# Reading the interface of a minibinder against uS15

The target is small ribosomal subunit protein uS15 from Anaplasma marginale.

Target sequence: MSITPAKKSELISEYKVKDGDTGSAYVQCAILSERIRNLTEHLKVHKKDFHCRRGLMVLVCKRRKGLQYVRNKYGNDAYLDLVKRLGIRDVFH

Starting binder sequence: SEEEEDAGLSPEERERRRRLRRAKRSLMRKYPSRLKNQKTRNILEELREITGEPELFVLLFRMYLSQ

Here is the predicted structure of the unmutated complex.
């Protein structure tokens, strides 16, 4: 599932690190989280959609990589703040 | 504890969480070698949180393992 341009703009504004930031790991993780949510809702209804199941795992793995990058580059405190803002659990412990 | 985590939840949410924990334990018994890996354990927990229901959780985790 894709996201609407309006929702994408909202997430960019909410998660930007600085003005003009449209592609930072924070923004990318937020966009991935919305796509994961939308695709998960689709799969709850269409459980036999094997292509979407594979797509969901790709998104989950991409988000994990982005979260790891944030933790490594900006520290554990920044990472914990981001996962709290995203509404997810600490995926590394 | 599981009892502390479930405190204050509706009976439906408590049962849902209970079934998810059962599914997690079943997967841990079925794939002990794969679940020695910390990344694989972290994926297991993440999929449990993302899916929120046992059937999709198990299907996605087994698909992850097959890759």
């Amino acid at each position: 599932m894709s996201i609407t341009p309006a929702k994408k703009s909202e997430l960019i504004s909410e998660y930007k690190v600085k003005d003009g930031d449209t592609g930072s790991a924070y923004v990318q993780c937020a966009i991935l989280s919305e796509r994961i949510r939308n695709l998960t809702e689709h799969l709850k209804v269409h459980k036999k959609d094997f292509h979407c199941r594979r797509g969901l795992m790709v998104l989950v793995c991409k988000r994990r990589k982005g979260l790891q990058y944030v933790r490594n580059k900006y520290g554990n405190d920044a990472y914990l703040d981001l996962v709290k803002r995203l509404g997810i659990r600490d995926v590394f412990h | 504890s599981e009892e502390e985590e479930d405190a204050g939840l509706s009976p439906e949410e408590r049962e849902r969480r209970r079934r998810l924990r059962r599914a997690k334990r079943s997967l841990m018994r079925k794939y002990p070698s794969r679940l020695k890996n910390q990344k694989t354990r972290n994926i297991l927990e993440e999929l449990r949180e993302i899916t929120g229901e046992p059937e999709l959780f198990v299907l996605l985790f087994r698909m992850y393992l097959s890759q």

Every structure and outcome here is a computed prediction, and none comes from an experiment.

## The surface around target M57

Consider the binder mutations I43→K/L60→E/Y64→M, which are predicted to worsen binding greatly. In the parent sequence, I43 rests against target R64, L60 against target R53, L56 and M57, and Y64 against target M57. The variant cannot be placed on the target with confidence. A charge at the largely nonpolar site of binder L60 is a plausible cause, though the mutations are not tested separately.

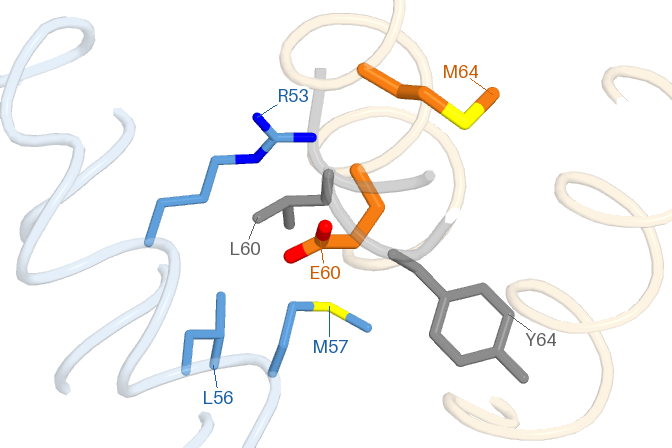
Binder L60→E/Y64→M beside target R53, L56 and M57, with old side chains in gray, new ones in orange and target residues in blue. Each close-up shows one of several predicted models, with close polar atoms joined by dashes; some don't hold up in repeat predictions, and the text doesn't count them.

The L59→I variant is compared with the unchanged parent sequence, and its predicted binding is about equivalent. Both side chains lean on target R53, which suggests that this contact tolerates different branching. The binder keeps L59.

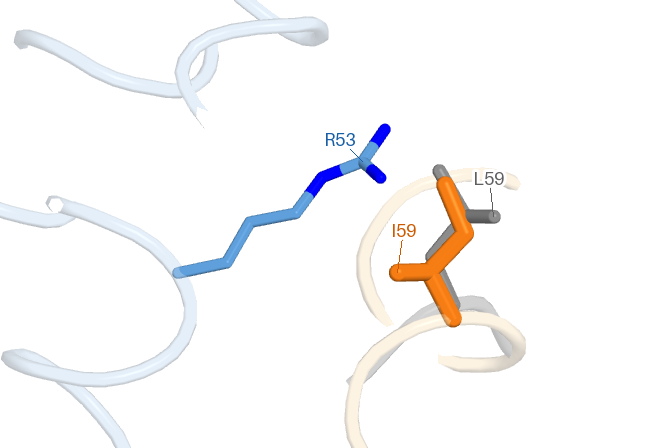
Binder L59→I beside target R53.

The predicted outcome of I43→M/E49→D/M63→Q is a slight gain in binding. Binder I43 touches target R64, whereas the longer, more flexible M43 reaches target M57, V60 and C61. Binder D49 preserves the salt bridge to target R89. Binder Q63 stays against target R53 and M57, trades target R54 for F50, and adds a hydrogen bond to R53.

Elsewhere, binder N42 loses its hydrogen bond to target V91, and binder E55 its salt bridge to target K47. No single mutation can take the credit, and all three pass into the new parent sequence.

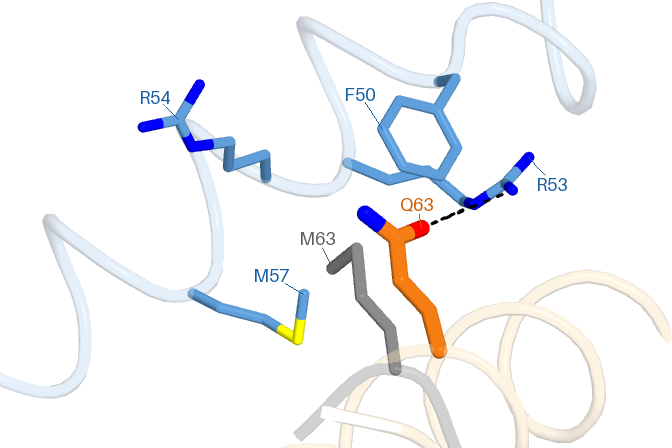
Binder M63→Q among target F50, R53, R54 and M57.

The modelled affinity conferred by L47→I/I50→N/L60→M trails that of the parent sequence. Binder positions 47 and 60 keep their partners around target M57. Binder I50, however, lies against target I36, T40 and V60, while N50 gives up V60 and forms hydrogen bonds with target T40 and R63. Binder E46 also loses its salt bridge to that arginine. The new polar bonds may not repay the lost hydrophobic packing, and the variant is dropped.

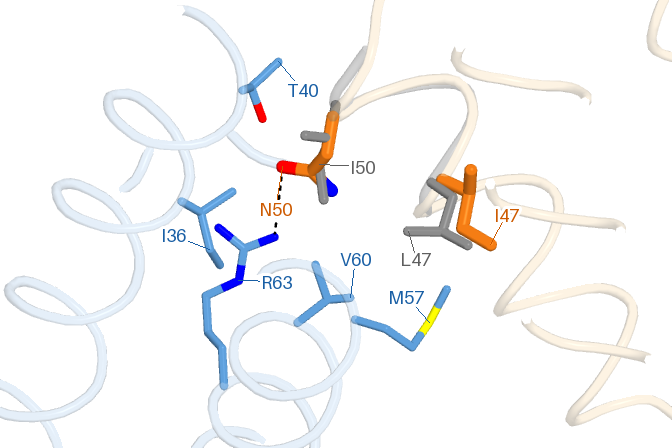
Binder I50→N/L47→I with target I36, T40, M57, V60 and R63.

Consider R48→Q/T51→Q/L60→Y, which is expected to weaken binding sharply. In the parent sequence, R48 sits near the like charge of target R89, T51 grazes target T40 and K44, and L60 nestles among target R53, L56 and M57. No reliable bound arrangement emerges for the variant. Both Y and E at binder position 60 accompany this result, hinting that the site prefers a medium-sized nonpolar residue, although each comes with other mutations.

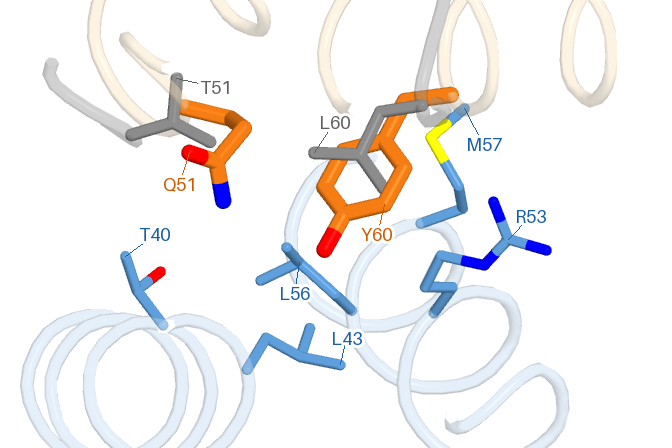
Binder L60→Y/T51→Q with target T40, L43, R53, L56 and M57.

## Target R63, R64 and the C-terminal tail

Set against the parent sequence, the N42→E variant is predicted to bind better. Binder N42, on helix 4, only brushes target R64 and V91. E42 forms a salt bridge with target R64, and binder E46 gains packing against the same arginine. Closer engagement of this positive side chain probably explains the gain, and E42 is carried forward.

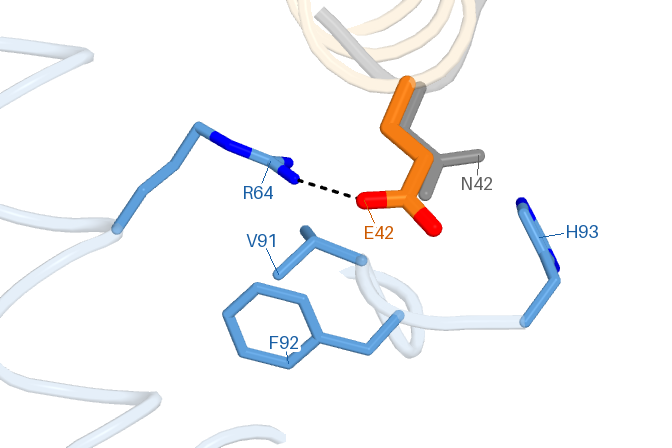
Binder N42→E near target R64, V91, F92 and H93.

The computed outcome of E45→D is a gain in binding. Binder E45 hardly reaches H93, the last residue of the target sequence, while D45 makes a hydrogen bond to it. Binder E42 settles against the histidine too. Since the charge is unchanged, the shorter side chain seems to position its carboxylate better. D45 joins the parent sequence.

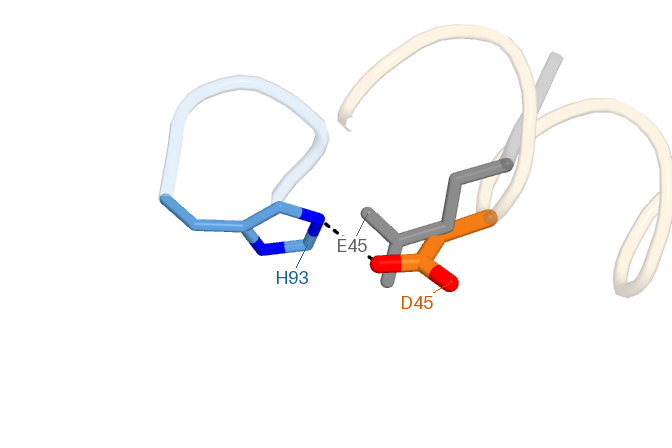
Binder E45→D beside target H93.

The predicted affinity conferred by E46→F falls far below that of the parent sequence. Binder E46 forms salt bridges with target R63 and R64 and rests against target V91. F46 instead meets target M57, with the binder docked differently. An aromatic ring cannot replace those ion pairs, which likely help to orient the binder, so E46 stays.

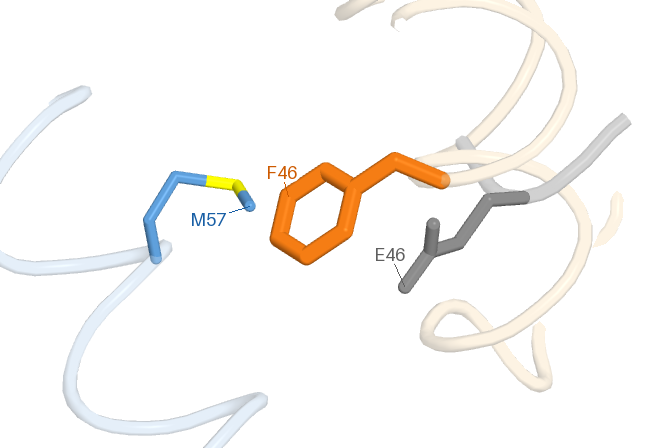
Binder E46→F near target M57, with the old binder overlaid on the new pose.

Consider Q38→Y/E46→L/Q63→Y, which is predicted to make binding much worse. Binder Q38 skims target H93, and Y38 finds no lasting partner. Binder Y63 lies against target R53, R54 and M57 without the hydrogen bond that Q63 makes. Binder L46 touches target V60 but gives up the salt bridges to target R63 and R64, and binder E42 loses its own bridge to R64. In light of E46→F, removing the acid at position 46 is the likeliest cause.

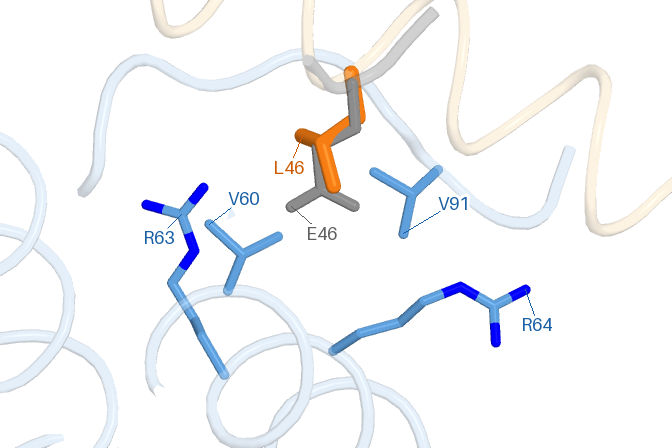
Binder E46→L with target V60, R63, R64 and V91.

## The edge near target K44 and K47

The E53→N variant is judged about level with the parent sequence in predicted binding. Binder E53 sits in a loop, at the limit of contact with target K47, while N53 leans on target K44. This peripheral acid appears dispensable, but replacing it brings no advantage, so it remains.

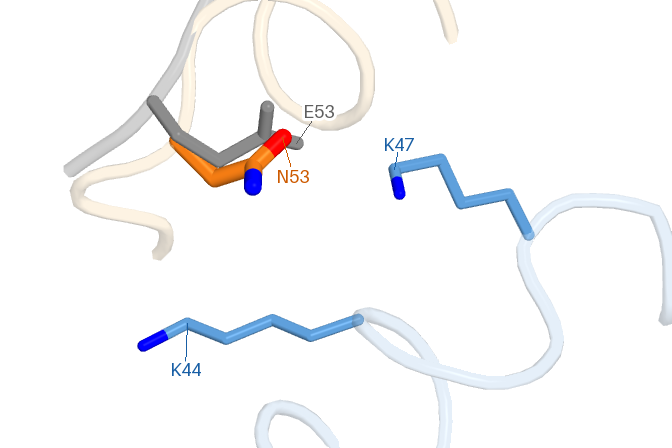
Binder E53→N near target K44 and K47.

The modelled outcome of K39→Q/E42→L/L56→W is no real change in binding. Binder Q39 turns a glancing contact with target R64 into a hydrogen bond. Binder L42 lies against target R64 and F92 without the salt bridge of E42, and binder W56 adds target T40 to the contacts with L43 and K44. Meanwhile, binder D45 and E46 lose their bonds to target H93 and R63, respectively. Gains and losses may cancel, and none of the mutations is kept.

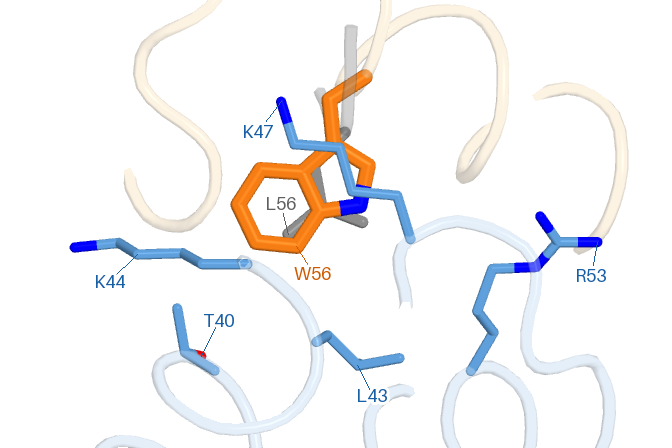
Binder L56→W with target T40, L43, K44, K47 and R53.

The expected affinity conferred by K39→M/R48→M/L59→I roughly equals that of the parent sequence, which is retained. Binder position 39 still only grazes target R64, and binder I59 touches target R53 as well as K47. Binder M48 removes a positive charge near target R89 but makes no stable contact. The level result suggests that this repulsion costs little.

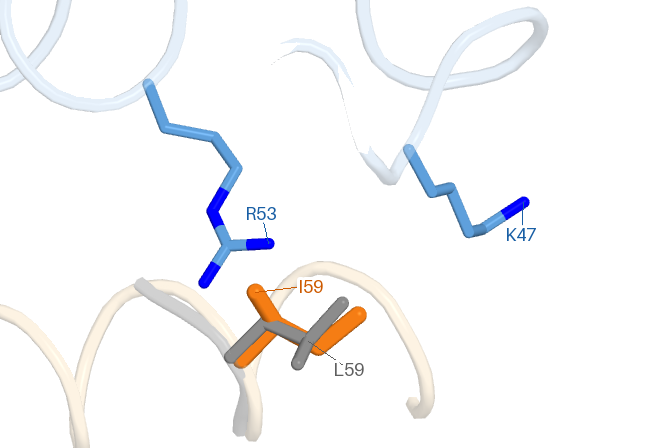
Binder L59→I beside target K47 and R53.

## The patch at target F50 and R53

Consider R17→E/E53→D/Q63→M, which leaves predicted binding about where it is. Binder position 17, on helix 2, has no steady partner with either side chain. Binder D53 reaches target K44 and forms a salt bridge with target K47. Binder M63 exchanges the hydrogen bond to target R53 for added packing on target R54 and M57. The bond between binder D45 and target H93 disappears, perhaps offsetting these additions, and the variant is set aside.

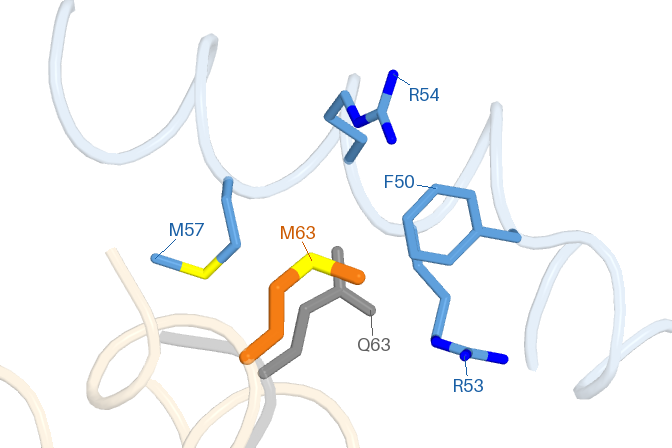
Binder Q63→M with target F50, R53, R54 and M57.

The variant with Q63→M alone is also computed to bind about as well as the parent sequence. Methionine again covers target F50, R53, R54 and M57, apparently a fair exchange for the glutamine's hydrogen bond, and Q63 stays. This reversal hints that the earlier slight gain owes more to M43 or D49, although the surrounding binder sequence now differs.

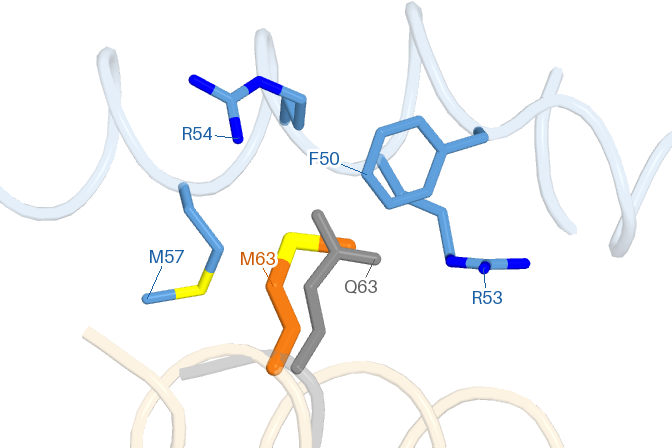
Binder Q63→M among target F50, R53, R54 and M57.

## Around target R89 and I36

The predicted outcome of Q38→P/R48→E/E53→P is a large loss of binding. Binder E48 converts the repulsion with target R89 into a salt bridge. Binder P38 loses a faint contact with target H93, and binder position 53 shifts from target K47 to K44. Binder M43 and D45 also let go of target M57 and H93, respectively. Proline restricts the backbone and cannot donate a helical hydrogen bond, so distortion of helix 4 or the following loop may outweigh the new ion pair.

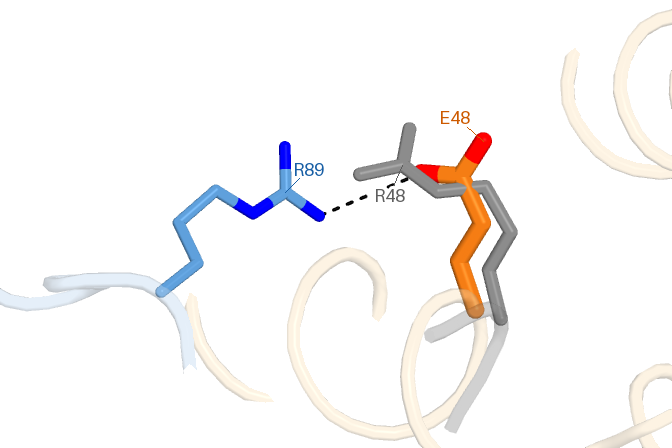
Binder R48→E beside target R89.

The computed affinity conferred by E46→I/I50→Y/L56→D lags far behind that of the parent sequence. No trustworthy complex is obtained, so only the old contacts offer clues. The binder loses the acid that pairs with target R63 and R64, puts a bulky ring where I50 fits against target I36, T40 and V60, and places a charge where L56 meets target L43 and K44. Any of these could contribute.

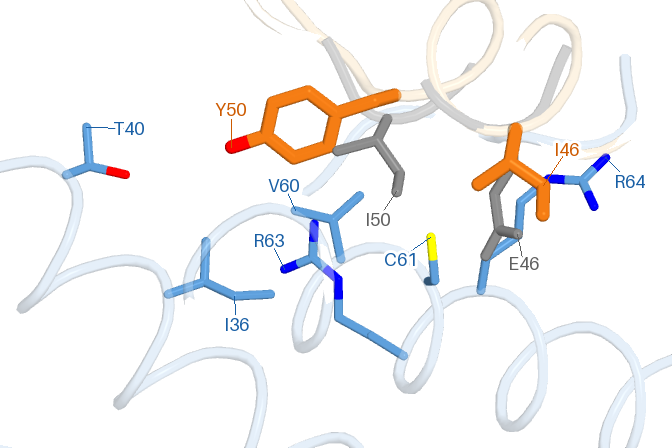
Binder E46→I/I50→Y with target I36, T40, V60, C61, R63 and R64, the old binder overlaid on the new pose.

## The whole interface

The highest-ranked variant carries N42→E/I43→M/E45→D/E49→D/M63→Q and is predicted to bind far better than the starting design.

Final binder sequence: SEEEEDAGLSPEERERRRRLRRAKRSLMRKYPSRLKNQKTREMLDELRDITGEPELFVLLFRQYLSQ

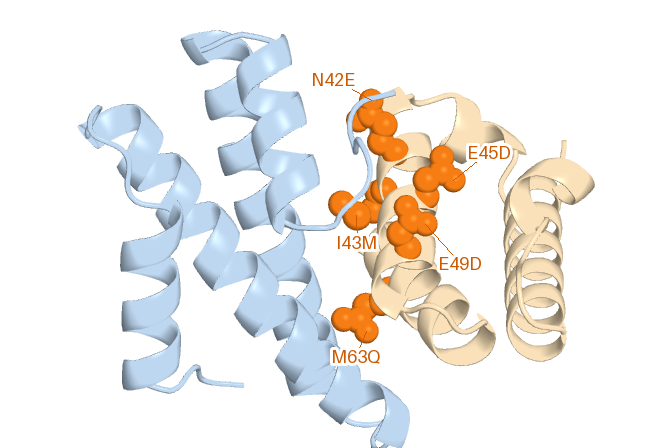
The final complex, with the target in pale blue, the binder in pale orange and side chains that differ from the start as orange spheres.

The predictions favor acidic residues along binder helix 4, facing the target's arginines and tail. Binder E46 pairs with target R63 and R64, and every variant that makes this position hydrophobic fares far worse. Binder E42, facing target R64, and binder D45, facing target H93, each help as single mutations, though L42 is tolerated alongside other changes. Binder D49 extends the acidic strip to target R89.

They also favor medium-sized nonpolar side chains against the target's helices: binder M43, L47 and L60 around target M57, and binder I50 against target I36, T40 and V60. Much of this evidence comes from combined mutations. Other binder positions are more permissive, accepting E, N or D at 53, L or I at 59, and Q or M at 63.

The changes to avoid are removal of the acid at binder position 46 and, less certainly, polar or bulky aromatic residues at 50 and 60 and prolines in or just after helix 4. An extra salt bridge is no guarantee of better predicted binding when the rest of the interface is disturbed.